# Designing a minibinder against a DUF433 domain-containing protein

The target is a bacterial DUF433 domain-containing protein.

Target sequence: MSRLERIVIDPEVVHGRPRVRGTRMRVTDVLSLLAAGAAESEILQNYPYLTADDIKACLEYAAAQADHAVLIAS

Starting minibinder: DNNENELDDEEFEEFVEFVTEVVGLLNKYLIKLKERTGSKAAKAKIESLLSSLRELVKALAKKDKKKAQKLFKNIIRTIIEMMESQ

The predicted pose of the binder on its target:
């Protein structure tokens, strides 16, 4: 599964904020754990329903928001 | 409107709000990562990323959409590469 497919938006879940598929963890929740100084391994221990690819997917999703207009770059 | 390739004002505002929040989180993350990294080369790369974040903030304030998009993607790509190379 591509990393971006791990991020979903559902108006009925967490107020329509992007989240990791199958969880209520928002993209910004995961990034906030990194900002607080948690190592990737600590995050995976404390949130066993997350995978390393989910953490990287949050970063890739953020980058993809900047890249909505891929056609503009061409 | 007849400009098919341009974000409308609402779309751009939402982009700026999201990116501003992420930039703040990435700045905190990079500062903490630099503090716990022993490698001189890794510290230099992190300092370059922090400088790029400051340039991104300037580009967002100037509404330089293309530069902001490019900087943000490059910053994120570099962070992911650092995470994968540990």
């Amino acid at each position: 599964m591509s990393r971006l497919e791990r991020i979903v938006i559902d108006p009925e879940v967490v107020h329509g904020r992007p989240r990791v598929r199958g969880t209520r963890m928002r993209v910004t929740d995961v990034l906030s754990l990194l900002a607080a100084g948690a190592a990737e391994s600590e995050i995976l221990q404390n949130y066993p329903y997350l995978t390393a690819d989910d953490i990287k997917a949050c970063l890739e999703y953020a980058a993809a928001q900047a890249d909505h207009a891929v056609l503009i770059a061409s | 409107d007849n400009n098919e390739n341009e974000l409308d004002d609402e779309e751009f505002e939402e982009f700026v709000e999201f990116v501003t929040e992420v930039v703040g989180l990435l700045n905190k993350y990079l500062i903490k990562l630099k503090e716990r990294t022993g490698s001189k080369a890794a510290k230099a790369k992190i300092e370059s990323l922090l400088s790029s974040l400051r340039e991104l903030v300037k580009a967002l304030a100037k509404k330089d959409k293309k530069k902001a998009q490019k900087l943000f993607k490059n910053i994120i790509r570099t962070i992911i590469e650092m995470m994968e190379s540990q």

All structures and outcomes here are computational predictions that have not been tested experimentally.

## 1. F72->H and I80->E

Both replacements are on binder helix 3, where F72 lies against target A62, A63 and A66, and I80 against target L59 and E60. The candidate scores far below the starting design, which remains the current lead.

No reliable binding mode emerges. Polar groups probably suit this alanine and leucine surface poorly, and the new glutamate may also repel target E60.

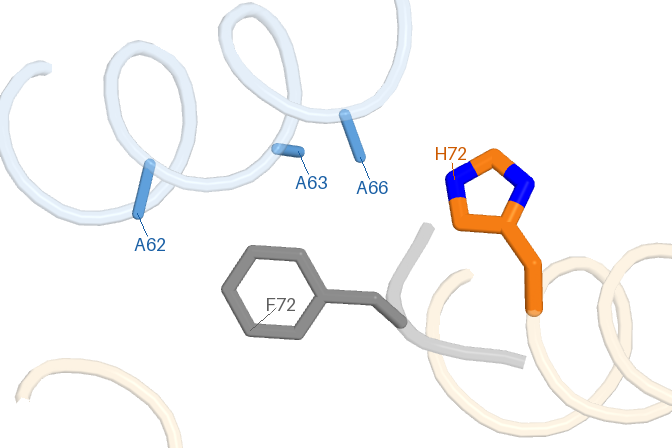
F72->H overlaid on the starting pose, with the old side chain in gray, the new one in orange and target A62, A63 and A66 in blue. In every panel, a dashed line is a polar contact in that particular model; the text follows the consensus of the predictions, so the two can differ.

## 2. L7->A and F18->H

On binder helix 1, L7 has no consistent target contact, while F18 touches target T28, Y61, A62 and Q65. The result is a large predicted gain, and both replacements carry forward in the new lead.

H18 hydrogen-bonds to the backbone of target A62 and rests against A62, Q65 and A66. Binder A7 stays off the interface, and binder F15, E21 and L25 lose contact with target Q65, T28 and S32, respectively. A smaller ring that can both pack and hydrogen-bond plausibly explains the gain, though L7->A may contribute.

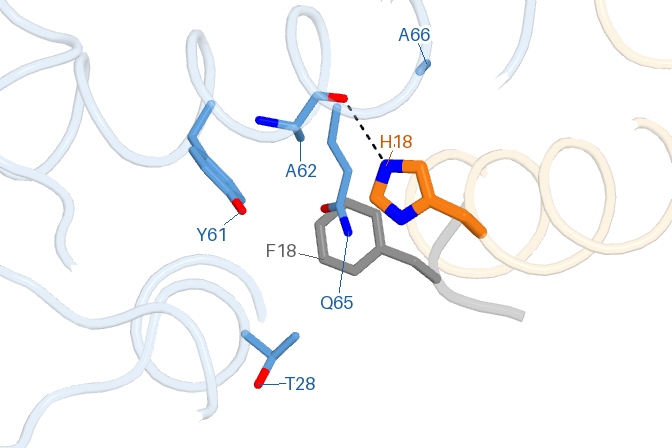
F18->H beside target T28, Y61, A62, Q65 and A66.

## 3. H18->Y, Y29->I and K32->L

Along binder helix 1, H18 bonds to the target A62 backbone, Y29 touches target L34, and K32 lies across target A35, A36 and G37. This combination is predicted to be strongly deleterious.

The binder can no longer be placed with confidence. Tyrosine may be too long to reproduce the histidine's hydrogen bond, but the other two replacements could matter as much.

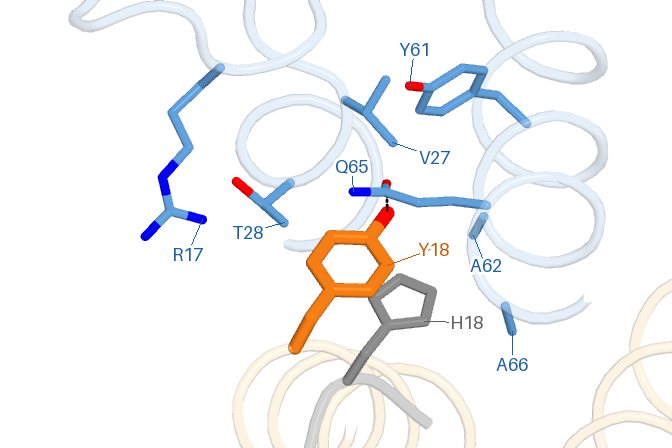
H18->Y with nearby target residues, including T28, Y61, A62 and Q65.

## 4. I76->L and E84->R

On binder helix 3, I76 contacts target L59, A62 and A63, while E84 forms a salt bridge with target R3 and leans on target K56. The candidate underperforms the current lead in silico by a wide margin.

Its binding mode is uncertain. Charge reversal next to two basic target residues is a likely problem, although the altered branching at binder position 76 may hurt too.

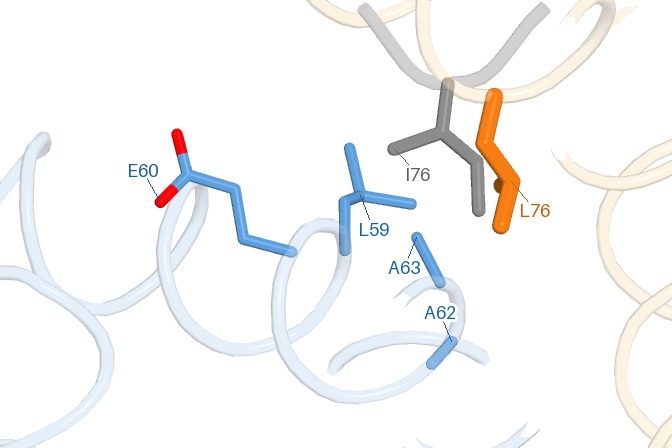
I76->L beside target L59, E60, A62 and A63.

## 5. L25->R and Y29->F

Binder L25 touches target L31 and A35, and Y29, one turn along helix 1, touches target L34. Replacing both gives a much poorer predicted binder.

Both new residues keep those contacts, and R25 adds a hydrogen bond to target S32, while binder K32 loses its packing against target A35. These modest shifts do not readily explain the size of the loss. An extra hydrogen bond is evidently no guarantee of improvement.

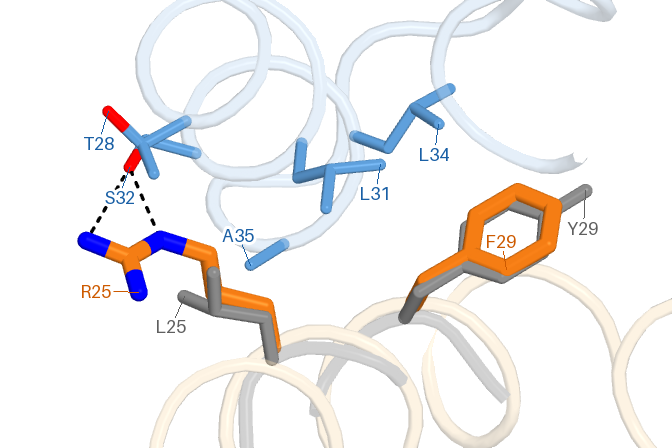
L25->R and Y29->F with target T28, L31, S32, L34 and A35.

## 6. E11->L, Y29->I and K65->E

On binder helix 1, E11 grazes target H68 and Y29 rests on target L34. K65, on binder helix 3, has no regular partner. The candidate scores far below the current lead.

I29 reaches target L34 and A35, while L11 and E65 make no lasting contact. Binder H18 and K32 lose their packing against target A62 and A35, respectively. Changes so far apart suggest that helix 1 sits differently, though no single replacement can be blamed.

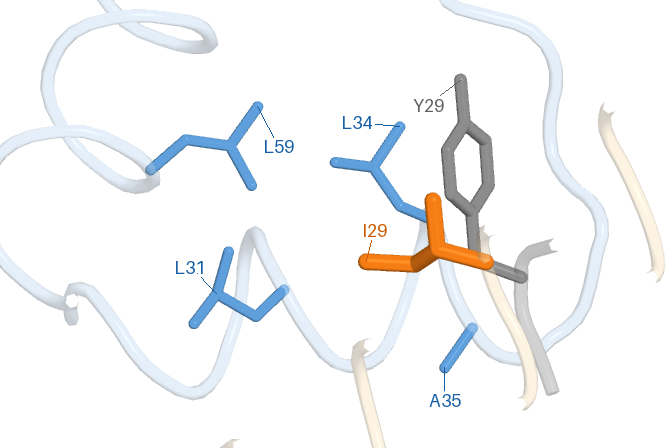
Y29->I among target L31, L34, A35 and L59.

## 7. Y29->V and K73->I

Binder Y29 contacts target L34, and K73, on helix 3, lies against target D67 and forms a salt bridge with it. A large predicted loss follows.

There is no dependable pose to inspect. Isoleucine cannot pair with aspartate and valine has much less reach than tyrosine, so both helices may lose some grip.

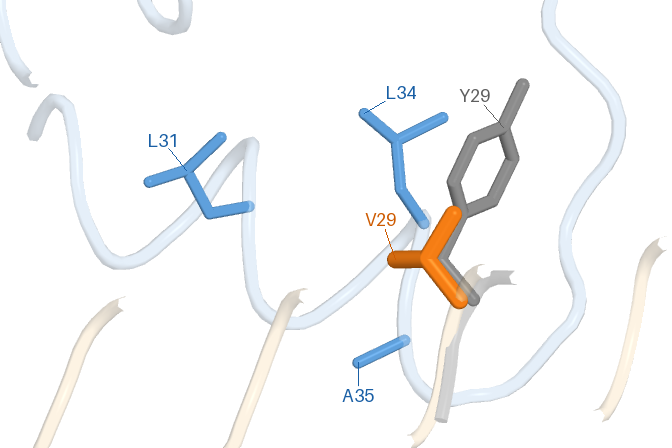
Y29->V beside target L31, L34 and A35.

## 8. K65->I and M83->N

On binder helix 3, K65 makes no consistent contact, whereas M83 nestles among target L34, I55, K56 and L59. The pair is predicted to be highly deleterious.

The prediction does not settle on a complex. The likelier cause is M83->N, since a short polar amide is a poor substitute for a long, flexible side chain in a largely nonpolar site.

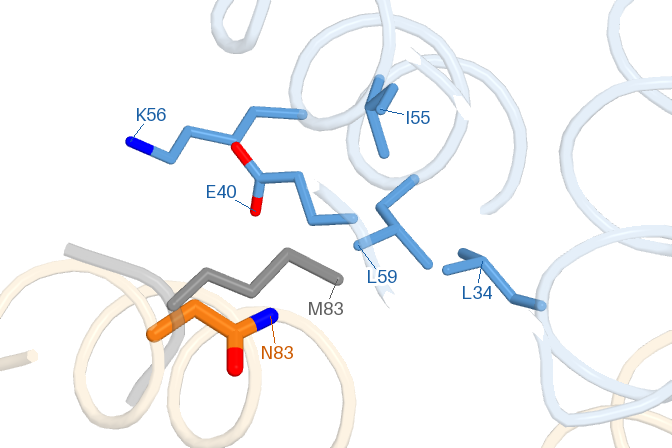
M83->N with target L34, E40, I55, K56 and L59.

## 9. L25->V and F72->M

L25 on binder helix 1 meets target L31 and A35, and F72 on helix 3 covers target A62, A63 and A66. In silico, this candidate greatly underperforms the current lead.

V25 keeps both partners, but M72 only brushes target A63 and A66. Binder H18 loses its hydrogen bond and packing with target A62, and binder K32 its packing with target A35. The broad phenyl ring may cover the alanines in a way methionine cannot, and help to seat neighbouring binder residues.

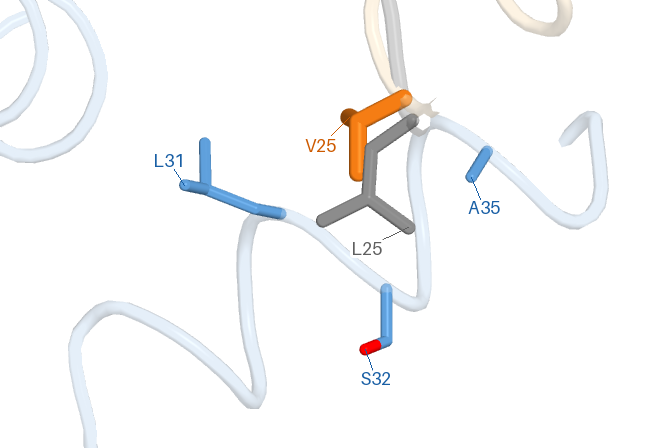
L25->V beside target L31, S32 and A35.

## 10. F15->M, L25->Q and K73->R

On binder helix 1, F15 touches target A66 and L25 touches target L31 and A35. On helix 3, K73 pairs with target D67. The candidate is a better predicted binder and becomes the current lead, carrying all three replacements forward.

M15 keeps the contact with target A66, and R73 keeps the salt bridge. Q25 preserves leucine's packing while adding hydrogen bonds to target T28 and S32. Binder K32 also trades packing against target A35 for a hydrogen bond to its backbone. Glutamine plausibly suits a spot where hydroxyl groups border nonpolar residues, but its share of the gain is not isolated.

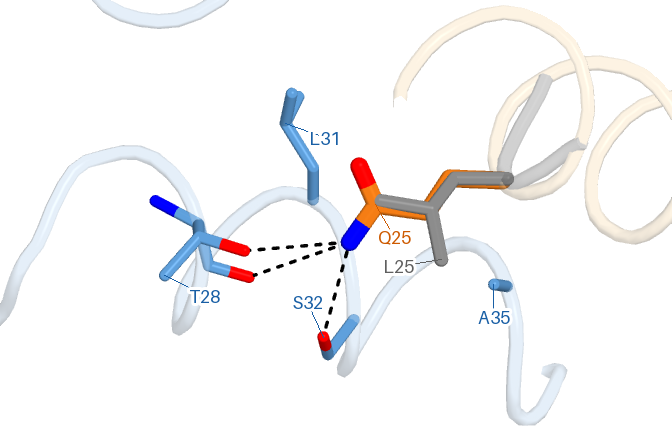
L25->Q with target T28, L31, S32 and A35.

## 11. K65->L and I76->L

Binder K65 has no stable partner, while I76, further along helix 3, sits against target L59 and A63. The candidate scores far below the new lead.

L65 now reaches target V70, and L76 touches target L59, A62 and A63. However, binder M15 and H18 lose packing against target A66 and A62, respectively, and binder E84 loses a salt bridge to target K56. The new contacts may come at the expense of the fit elsewhere.

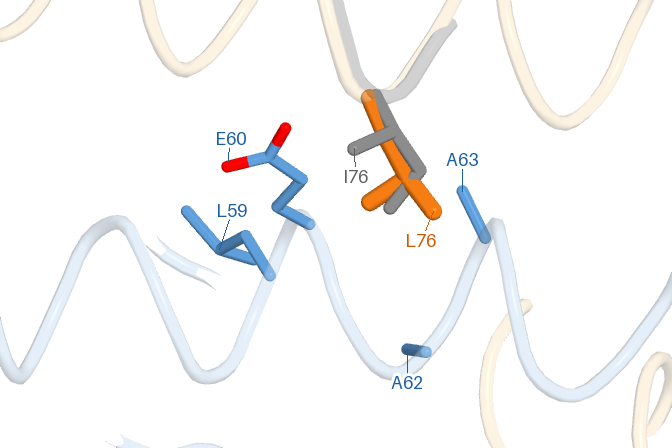
I76->L among target L59, E60, A62 and A63.

## 12. Y29->L and E84->Q

In the current lead, binder Y29 touches target L34 and hydrogen-bonds to target E40, while binder E84 forms salt bridges with target R3 and K56. The replacements bring a large predicted loss.

No trustworthy pose results. Leucine lacks the hydroxyl and glutamine lacks the charge, so the loss of polar pairing at both sites is a reasonable explanation.

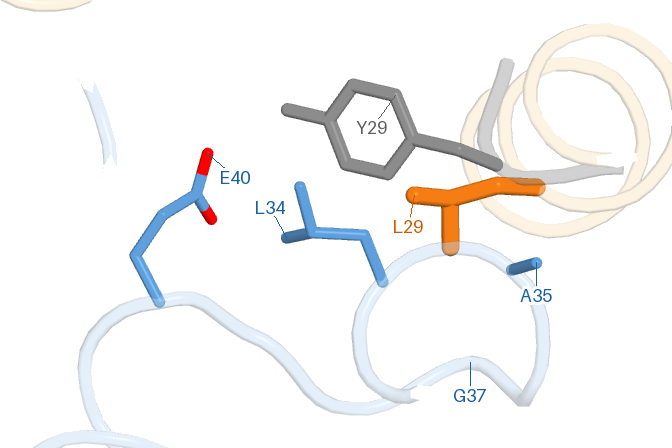
Y29->L overlaid on the lead's pose, with target L34, A35, G37 and E40.

## 13. V19->A and R73->S

V19 on binder helix 1 makes glancing contact with target A66, and R73 on helix 3 pairs with target D67. This is a far poorer predicted binder than the current lead.

A19 has no persistent contact, and S73 only skims target D67. Losing the salt bridge probably hurts. Valine might also support the binder's own helix packing, which the interface contacts would not reveal.

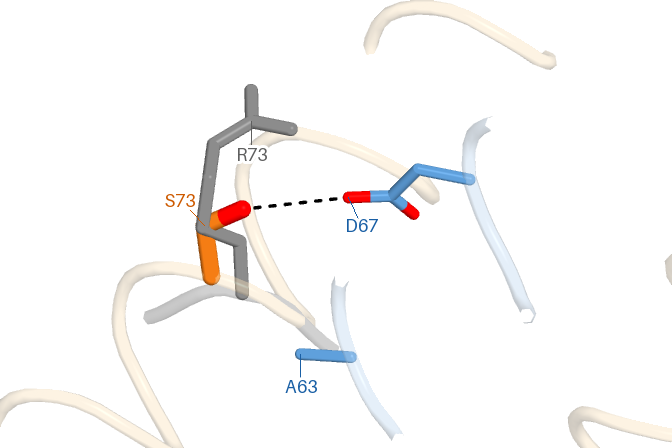
R73->S beside target A63 and D67.

## 14. F72->V, I80->T and E84->D

Along binder helix 3, F72 covers target A62, A63 and A66; I80 meets target K56, L59 and E60; and E84 bridges target R3 and K56. Together the replacements are predicted to be severely deleterious.

The binder's placement becomes unreliable. All three side chains shrink, which probably leaves nonpolar surface uncovered and may hold the carboxylate too far from its partners.

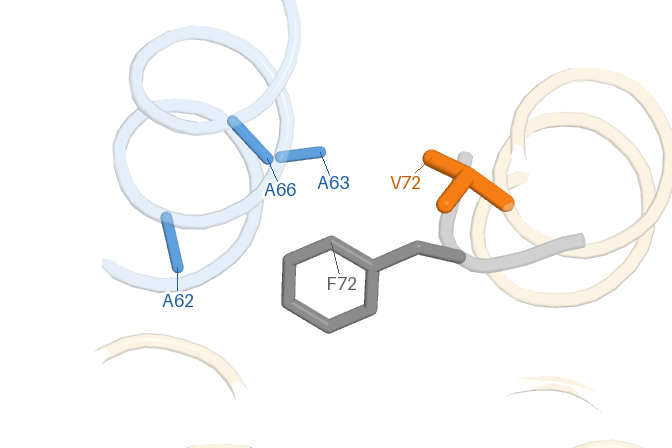
F72->V overlaid on the lead's pose, with target A62, A63 and A66.

## 15. K28->P and M83->R

K28 on binder helix 1 touches target A35, and M83 on helix 3 contacts target L34, E40, K56 and L59. The candidate underperforms heavily in silico.

No convincing complex is predicted, and either replacement could be responsible. Proline tends to break helices, while arginine brings a positive charge close to the target's leucines and K56.

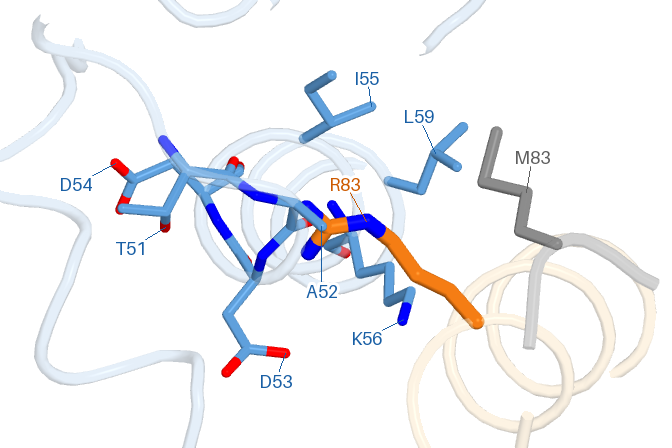
M83->R overlaid on the lead's pose, with target residues including D53, D54, I55, K56 and L59.

## 16. Q25->V, L26->M and M83->I

Binder Q25 hydrogen-bonds to target T28 and S32, and its helix 1 neighbour L26 lightly touches target L59. Binder M83 lies among target L34, E40, K56 and L59. The outcome is a large predicted loss.

The new contacts cannot be assigned reliably. Valine cannot make glutamine's side-chain hydrogen bonds, and branched isoleucine may not reach as far as methionine. The role of L26->M is unclear.

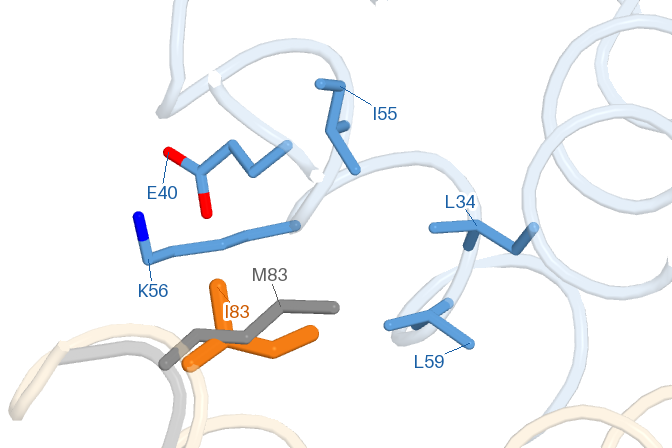
M83->I with target L34, E40, I55, K56 and L59.

## 17. K32->E, R36->E and K65->Q

On binder helix 1, K32 hydrogen-bonds to the target backbone at A35 and A36. R36 bonds to the backbone of target G37, touches target A39 and pairs with target E40. Binder K65 has no steady partner. The candidate scores far below the current lead.

It has no well-defined binding mode. Glutamate side chains cannot donate hydrogen bonds to backbone carbonyls, and they are probably repelled by target E40 and the partial negative charge at the end of the target helix.

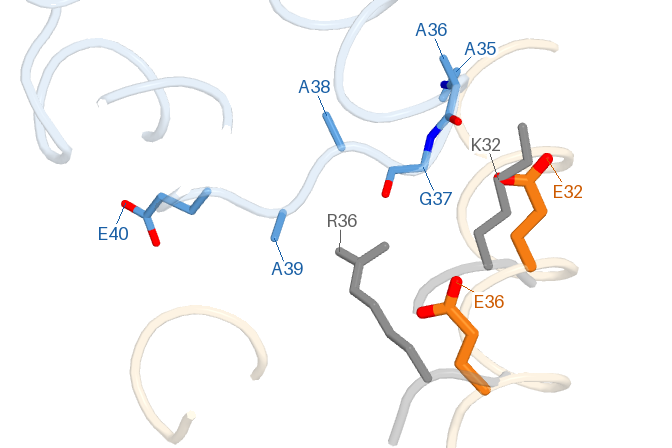
K32->E and R36->E along target residues A35 through E40.

## 18. E11->R and R73->S

Binder E11, early in helix 1, just reaches target H68, and binder R73 forms a salt bridge with target D67. This candidate is a poorer predicted binder than the current lead.

R11 grazes target A69, S73 brushes target A63 and D67, and binder E84 loses its salt bridge to target K56. Both candidates with R73->S lose ground, consistent with a useful charge pair at that position. The smaller loss here suggests that V19->A carries its own cost, that E11->R compensates somewhat, or both.

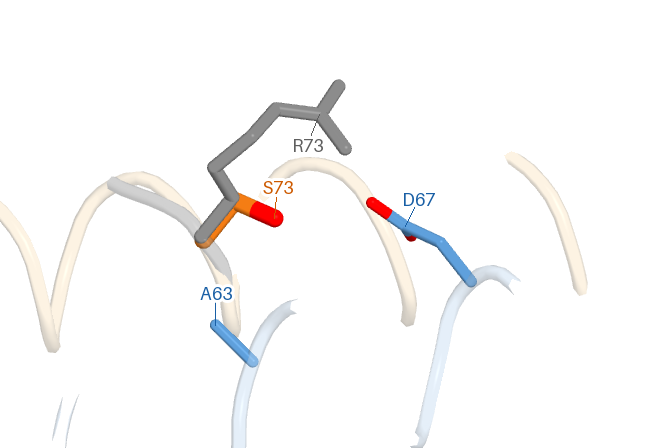
R73->S with target A63 and D67.

## 19. Y29->H, K65->T and I76->Y

Binder Y29 engages target L34 and E40, binder K65 has no lasting contact, and binder I76 rests on target L59 and A63. The combination is predicted to be strongly deleterious.

The pose is too uncertain to read contacts from. Tyrosine may be too bulky at position 76, and histidine at 29 may be too short to reach target E40.

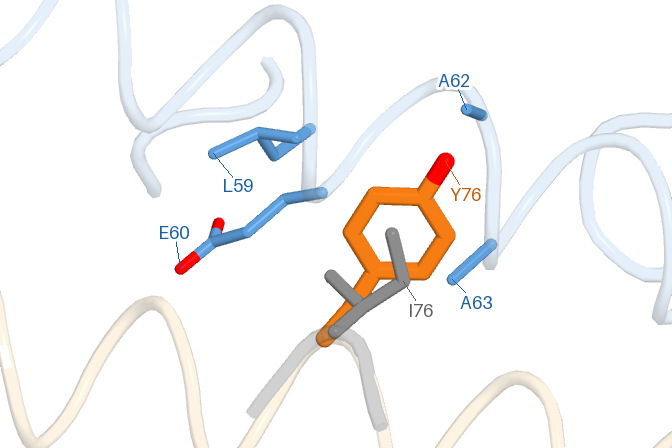
I76->Y overlaid on the lead's pose, with target L59, E60, A62 and A63.

## The final design

Candidate 10 is the best overall. It carries L7->A, F15->M, F18->H, L25->Q and K73->R, scores far above the starting design and has a confidently predicted interface.

Final sequence: DNNENEADDEEFEEMVEHVTEVVGQLNKYLIKLKERTGSKAAKAKIESLLSSLRELVKALAKKDKKKAQKLFRNIIRTIIEMMESQ

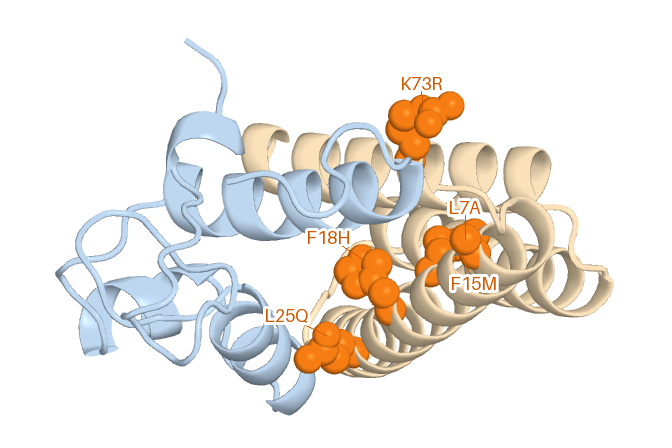
The whole final complex, with the target in pale blue, the binder in pale orange and the side chains that differ from the start as orange spheres.

## What this target wants from a binder

Every candidate combines several replacements, so preferences at individual positions are inferences.

The predictions favor nonpolar side chains over the target's leucines and alanines. Binder F72 spreads a ring across target A62, A63 and A66, while binder I76, I80 and M83 gather around target L59. Binder V22, never varied, adds contacts with target L31 and A62, and binder M15 touches target A66.

Beside that patch, they favor side chains that both pack and hydrogen-bond: histidine at binder position 18 for the target A62 backbone, glutamine at 25 for target T28 and S32, and tyrosine at 29 for target L34 and E40. Every candidate that replaces Y29 shows a large predicted loss.

At the edges, they favor complementary charge: basic residues at binder positions 32 and 36 for the target stretch from A35 to E40, a basic residue at 73 for target D67, and glutamate at 84 for target R3 and K56.

The predictions argue against removing or reversing those charges, putting polar or smaller residues at binder positions 72, 80 and 83, reshaping I76, and placing proline within helix 1. They also caution against judging a replacement by its own new contacts, since a local addition can accompany losses across the rest of the interface.